The target was a peptidoglycan-binding protein from Streptomyces, possibly a single domain of it.

Target sequence: MLREGAGGPEVVELQERLRQLAVYPGPEDGRYDTDVRDAVARYQRTYGVAGDPVGVYGAPTRASLESRTQAP

Starting nanobody (VHH), numbered sequentially along the chain: QVQLQESGGGLVQAGGSLRLSCAASERSSIIISAGWYRQAPGKEREFVATILFEGNTDYADSVKGRFTISRDNAKNTVYLQMNSLKPEDTAVYYCAAGIWTSSGMGLYWGQGTQVTVSS

The predicted pose of the binder on its target:
């Protein structure tokens, strides 16, 4: 589970996947900031993902995002 | 090489309308999803609208009800219809798209198009 304040390689992968869908325009810098949180929330709203807090990248959101994007 | 080309910006009076276009240069490439972002002078870039492959859309609260994002997959083009424009909408508008190419999926940006709304 990743949320605002998280960092590291898992955040880089999240950013890369969100960029593939153009819902995250920022860098792949491995920092889960407000832009990443907003992009995750936008993804969740757009695809109707349930089971995670808004803007939090938990197992339901990860499963959904990984099904729609290419692994980096 | 795929490139995104924006067009349709310009000067318009408050209450007016503009339609922005964003076209991918290669017909064989596929826009998977796309979005519009904008940046006013001295401000942070902000999200405007997004459209996904299945046609699902989302909008920033500040433009909801006034802007409509759409796509024409046959033309590999994404549109932003902007109605009831306000001076606060003045910004450079950028198209961003996730595009499937022979090398895989990647993020592409247009160079931006200026929208100026006079009061």
């Amino acid at each position: 589970m990743l949320r605002e304040g998280a960092g590291g390689p898992e955040v880089v992968e999240l950013q890369e996947r969100l960029r593939q869908l153009a819902v995250y325009p920022g860098p792949e810098d491995g920092r889960y900031d407000t832009d990443v949180r907003d992009a995750v929330a936008r993804y969740q709203r757009t695809y109707g993902v349930a089971g995670d807090p808004v803007g939090v990248y938990g197992a339901p959101t990860r499963a959904s995002l990984e099904s729609r994007t290419q692994a980096p | 090489q795929v490139q995104l080309q924006e067009s349709g910006g310009g000067l318009v009076q408050a209450g007016g309308s503009l339609r922005l276009s964003c076209a991918a240069s290669e017909r064989s490439s596929i826009i998977i999803s796309a979005g519009w972002y904008r940046q006013a002078p001295g401000k942070e870039r902000e999200f405007v609208a997004t459209i996904l492959f299945e046609g699902n859309t989302d909008y920033a609260d500040s433009v909801k009800g006034r802007f409509t994002i759409s796509r024409d997959n046959a033309k590999n083009t994404v549109y932003l219809q902007m109605n009831s424009l306000k001076p606060e909408d003045t910004a450079v508008y950028y198209c961003a798209a996730g595009i499937w190419t022979s090398s895989g999926m990647g993020l592409y940006w247009g160079q931006g198009t200026q929208v100026t709304v006079s009061s």

All structures and binding effects described here were computed, and none was measured.

## Variant 1: M105D

Met105 in the binder's CDR3 lay against target Gln20, and its backbone hydrogen-bonded to target Gln70. With aspartate there, the modelled interaction got weaker. The variant could not be placed reliably, so its contacts were unknown. A short, charged side chain was probably a poor substitute for methionine's nonpolar surface against Gln20.

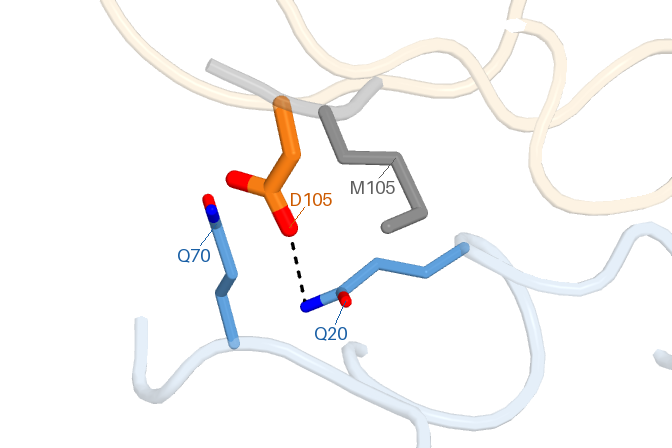
M105D beside target Gln20 and Gln70, with the old side chain gray, the new one orange and target residues blue. Dashes in these pictures mark polar contacts in a single prediction; the description keeps to bonds found in a majority of the models.

## Variant 2: D58F

Phenylalanine replaced the binder's CDR2 residue Asp58, which touched Arg42 and Arg45 on a target helix and formed a salt bridge with Arg45. Predicted binding was far worse, and no dependable pose emerged. An aromatic ring can stack on arginine, but here it apparently could not replace the pairing of opposite charges.

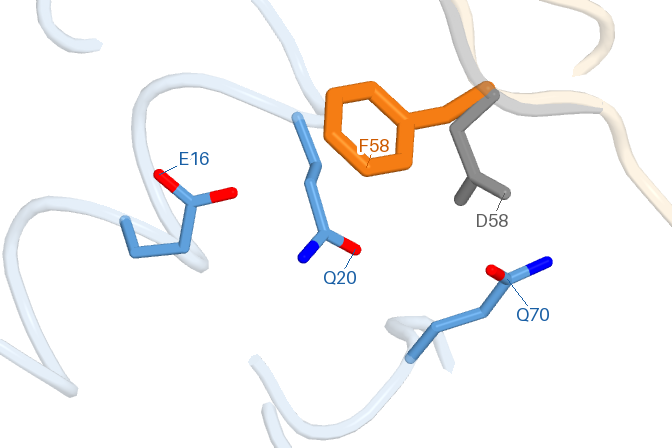
D58F with target Glu16, Gln20 and Gln70, the old binder overlaid on the new pose.

## Variant 3: M105I

Binder Met105, with its side chain on target Gln20 and its backbone bonded to Gln70, became isoleucine. The modelled interaction got stronger, and this variant became the working design.

Ile105 kept the backbone hydrogen bond and rested against both glutamines. Its branched, less flexible side chain may have fitted this patch more snugly. Elsewhere, binder Ser33 and Tyr37 lost hydrogen bonds to the target backbone at Leu21 and Val23, respectively, and binder Trp100 lost touch with Gln70, so those contacts seemed dispensable.

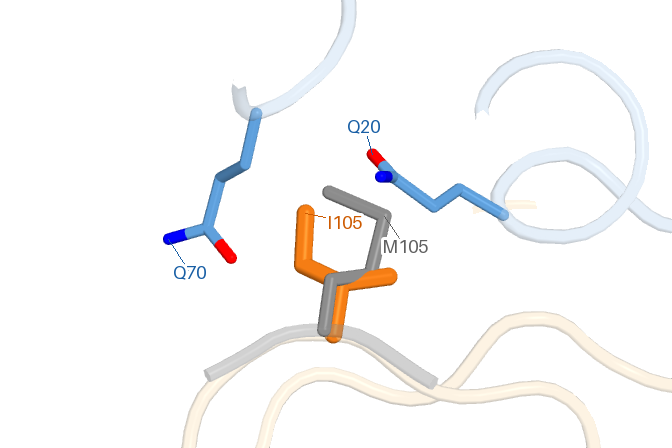
M105I with target Gln20 and Gln70.

## Variant 4: D58F

D58F was tried on the design carrying Ile105, where binder Asp58 still leaned on target Arg42 and paired with Arg45. This variant was predicted to bind far worse than the working design. Its placement was again uncertain, suggesting that the change in CDR3 had not relieved the need for the salt bridge.

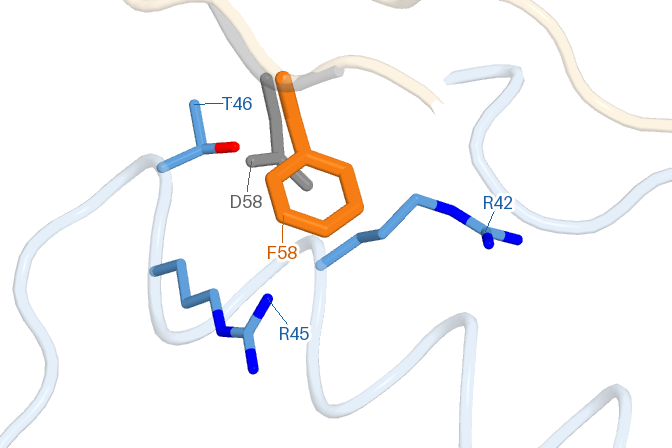
D58F beside target Arg42, Arg45 and Thr46.

## Variant 5: E54N

Glu54 in the binder's CDR2, which only grazed target Tyr47 and Arg68, was changed to asparagine. The modelled interaction weakened. Asn54 made no consistent target contact, although binder Ser33 regained its hydrogen bond to the backbone of target Leu21. Glutamate may have supplied an attraction to Arg68, since opposite charges can interact without close packing.

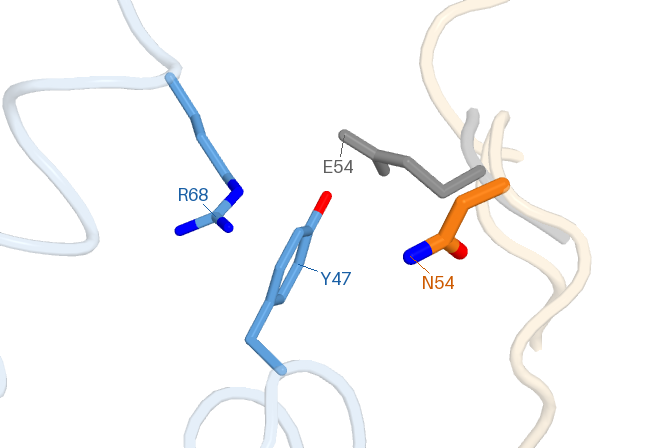
E54N with target Tyr47 and Arg68.

## Variant 6: S33A

This mutation removed the hydroxyl from Ser33, a binder CDR1 residue that sat against target Leu21. Predicted binding was essentially unchanged, and the working design kept serine. Ala33 touched the same leucine, which suggested that the hydroxyl added little beside this nonpolar side chain.

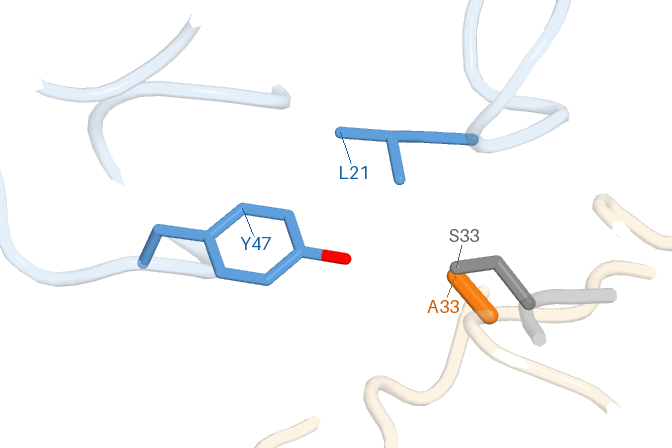
S33A near target Leu21 and Tyr47.

## Variant 7: E54A

Alanine took the place of binder Glu54, at the fringe of target Tyr47 and Arg68. The variant was predicted to bind worse. As with asparagine, the new residue had no lasting contact, and the bond from binder Ser33 to target Leu21 returned. Two different neutral replacements behaving alike pointed to the value of glutamate's charge, or perhaps its reach.

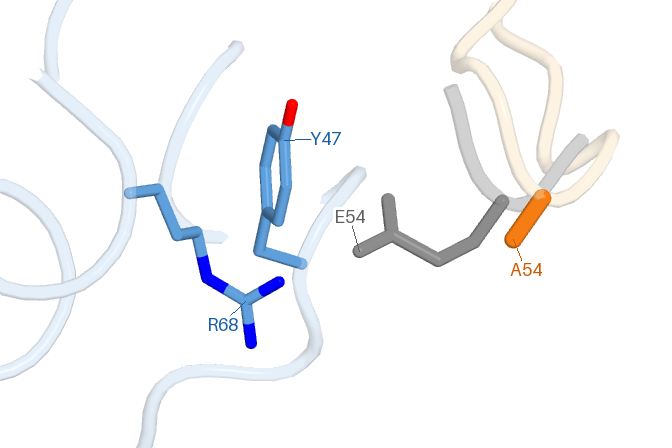
E54A with target Tyr47 and Arg68.

## Variant 8: G104F

Gly104 in the binder's CDR3, in faint contact with target Gln70, became phenylalanine. The modelled interaction stayed about as strong, and the mutation was not kept.

Phe104 also only brushed Gln70. Binder Glu54 gained a salt bridge with target Arg68, and the backbone of binder Ser103 gained a hydrogen bond to Gln70, but these brought no clear benefit. The ring probably found little surface to cover.

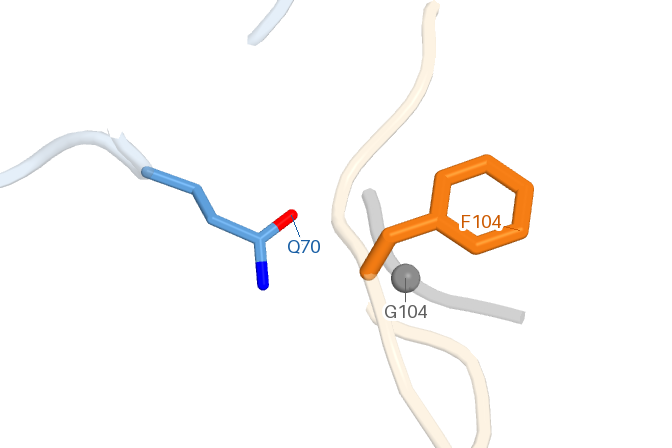
G104F beside target Gln70.

## Variant 9: L107R

The binder's CDR3 residue Leu107, which rested on target Arg19 and Ala22, was exchanged for arginine. A much weaker modelled interaction followed, with no trustworthy pose from which to read contacts. The mutation likely both removed a compact nonpolar contact and brought a positive charge up against Arg19.

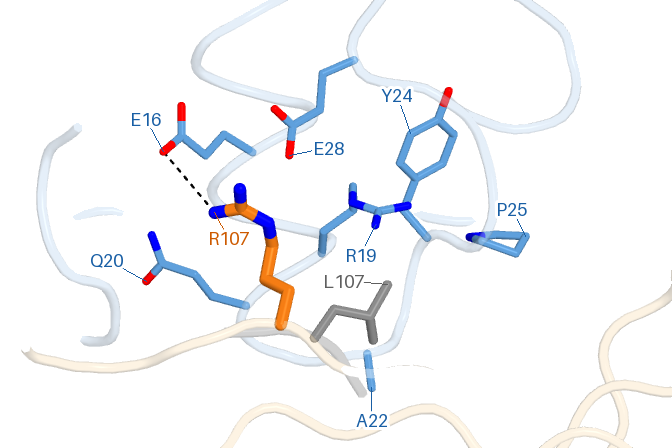
L107R among target Glu16, Arg19, Gln20, Ala22, Tyr24, Pro25 and Glu28.

## Variant 10: D58I

Isoleucine replaced binder Asp58, the neighbour of target Arg42 and salt-bridge partner of Arg45. The variant was predicted to bind far worse, and its position on the target could not be settled. An aliphatic side chain had now fared like an aromatic one, consistent with these arginines favoring an acidic partner over a hydrophobic one.

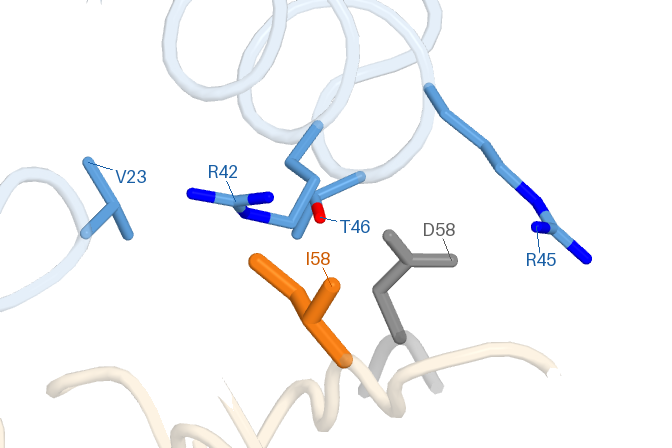
D58I with target Val23, Arg42, Arg45 and Thr46.

## Variant 11: S33G

Binder Ser33, lying against target Leu21, lost its side chain altogether. This variant was predicted to bind better, and S33G joined M105I in the working design.

Gly33 only skimmed target Leu21 and Ala22. Binder Tyr37 recovered its hydrogen bond to the backbone of target Val23, and binder Glu54 settled against target Tyr47, while Ile105 lost its backbone bond to target Gln70. Since alanine had made no clear difference, the gain may have come from glycine's extra room or backbone freedom, which could let nearby residues reseat.

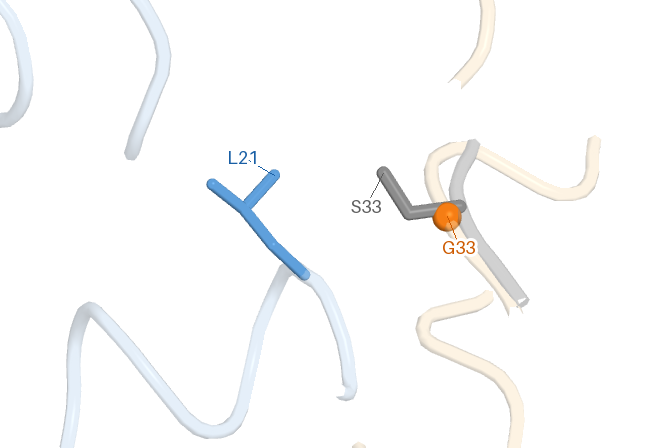
S33G beside target Leu21.

## Variant 12: L52Y

Leu52 in the binder's CDR2, which touched Thr46 and Tyr47 on a target helix, became tyrosine. The modelled interaction got weaker. Tyr52 kept both contacts and also reached target Leu21, but binder Thr50 and Asp58 no longer met target Arg42. The larger ring may have pushed the neighbouring part of CDR2 out of position.

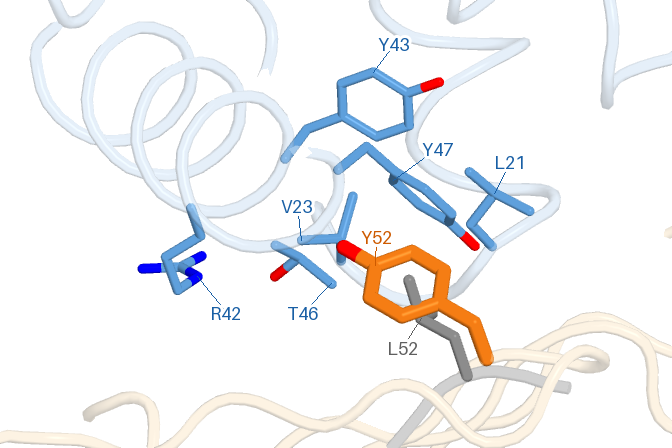
L52Y among target Leu21, Val23, Arg42, Tyr43, Thr46 and Tyr47.

## Variant 13: A97M

Methionine replaced Ala97, a residue at the base of the binder's CDR3 that scarcely reached target Ala22. Predicted binding held level, so alanine stayed. Met97 was just as marginal against Ala22. Binder Ile32 gained contact with target Gln20 and Leu21, and Ile105 regained its backbone bond to target Gln70. The contacts did not explain why these additions brought no gain.

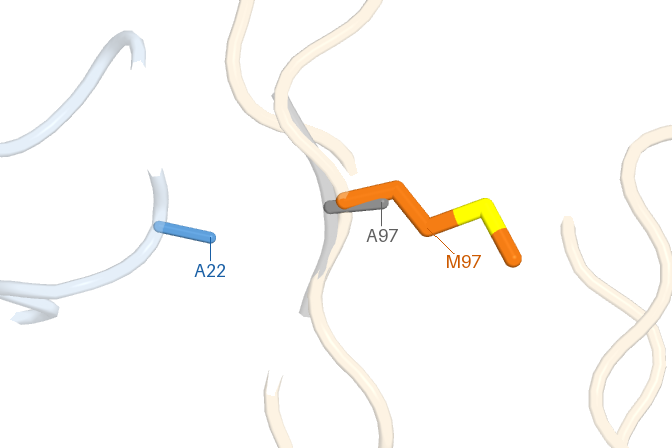
A97M near target Ala22.

## Variant 14: G35Q

Gly35 in the binder's CDR1, lightly touching target Ala22, was changed to glutamine. The modelled interaction became far weaker, and no reliable arrangement of the complex was found. Glycine's slight contact may have concealed a tight space, where a long polar side chain would collide with the target loop or with the binder's own residues.

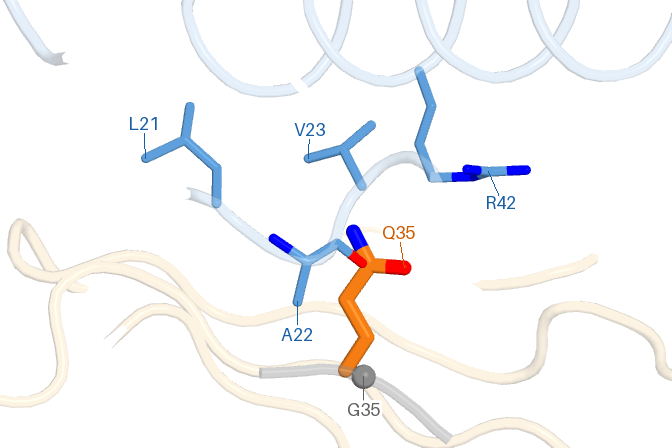
G35Q with target Leu21, Ala22, Val23 and Arg42.

## Variant 15: D58N

Binder Asp58, still against target Arg42 and paired with Arg45, became asparagine, which has a similar shape but no charge. Predicted binding was far worse.

Asn58 made only glancing contact with target Arg42, Arg45 and Thr46, and binder Thr50 came away from Arg42. Bulk might have explained phenylalanine and isoleucine, but hardly asparagine. Loss of the negative charge was the simplest explanation that fitted them all.

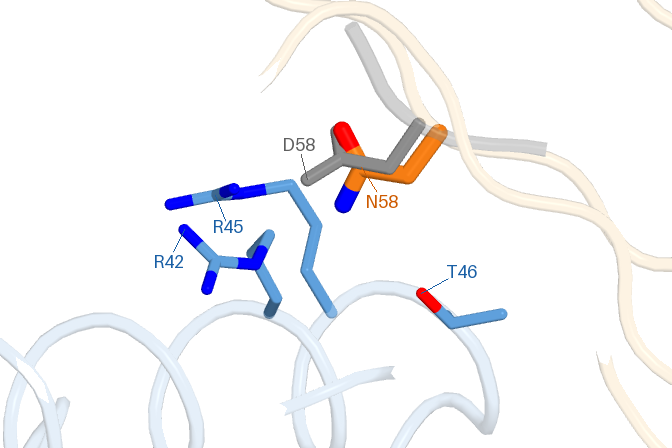
D58N beside target Arg42, Arg45 and Thr46.

## Variant 16: L107D

Aspartate replaced binder Leu107, which in this working design lay across target Arg19, Ala22 and Pro25. The variant was predicted to bind worse.

Asp107 touched Arg19 and formed a salt bridge with it, but gave up Ala22 and Pro25 and sat near the negative charge of target Glu28. Binder Thr50 gained contact with target Val23, and Ile105 recovered its backbone bond to target Gln70. Lost nonpolar packing and charge repulsion probably outweighed these gains. Neither charge tried here had matched leucine.

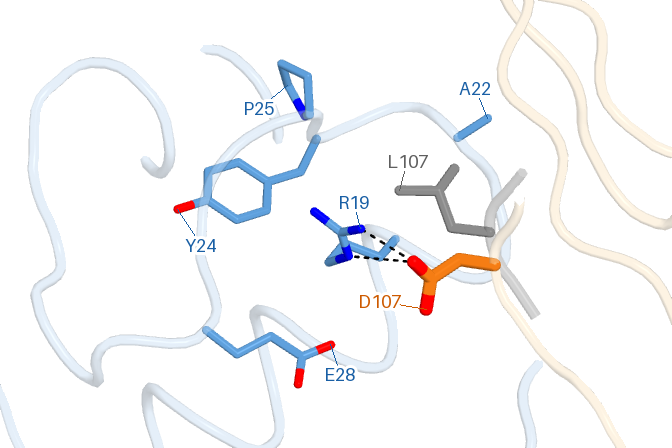
L107D with target Arg19, Ala22, Tyr24, Pro25 and Glu28.

## Variant 17: L52P

Binder Leu52, resting on target Thr46 and Tyr47, became proline. The modelled interaction grew stronger, and L52P entered the working design.

Pro52 kept both contacts. Binder Asn56 now used its own backbone, in place of its side chain, to hydrogen-bond to the backbone of Thr46. Binder Ile105 regained its backbone bond to target Gln70, while binder Glu54 lost its hydrogen bond and packing with Tyr47. Unlike the bulky tyrosine, compact proline may have held CDR2 in a shape that suited the helix.

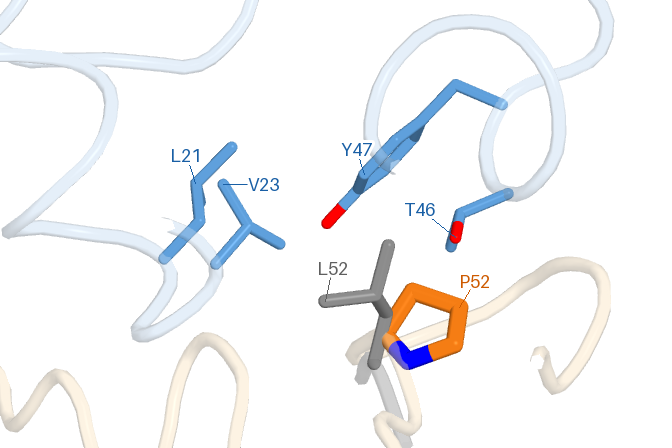
L52P among target Leu21, Val23, Thr46 and Tyr47.

## The resulting design

The best design overall carried S33G/L52P/M105I. It was predicted to bind far better than the starting nanobody, although confidence in its modelled interface was only moderate.

Final sequence: QVQLQESGGGLVQAGGSLRLSCAASERSSIIIGAGWYRQAPGKEREFVATIPFEGNTDYADSVKGRFTISRDNAKNTVYLQMNSLKPEDTAVYYCAAGIWTSSGIGLYWGQGTQVTVSS

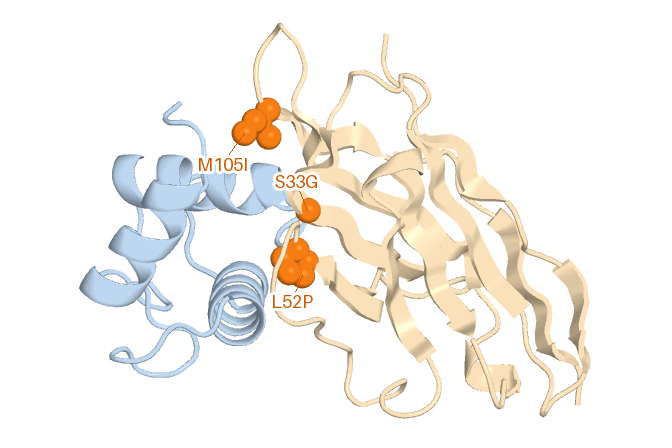
The whole final complex, with the target pale blue, the binder pale orange and the side chains that differ from the start as orange spheres.

## What the predictions favored

Against the target helix bearing Arg42, Arg45, Thr46 and Tyr47, the clearest preference was for aspartate at binder position 58, paired with Arg45. Proline was favored at 52, against Thr46 and Tyr47, and glutamate at 54 was preferred to the neutral residues tried. Binder Phe47 and Thr50 on Arg42, and Asn56 on Thr46, completed this patch but were never varied.

Around target Arg19 to Pro25 and Gln70, the predictions favored aliphatic binder side chains: isoleucine at 105 against Gln20 and Gln70, and leucine at 107 against Arg19 and Ala22. The binder's framework residues Tyr37 and Trp109, also unvaried, laid their aromatic side chains against Pro25, with Tyr37 bonding to the backbone of Ala22. Glycine was favored at binder positions 33 and 35, probably because it left room for the target.

Extra bulk at binder positions 97 and 104 offered no predicted gain. The changes to avoid, according to the predictions, were removing the acid at 58 or 54, placing aspartate at 105 or either charge at 107, and introducing a large side chain at 35 or 52.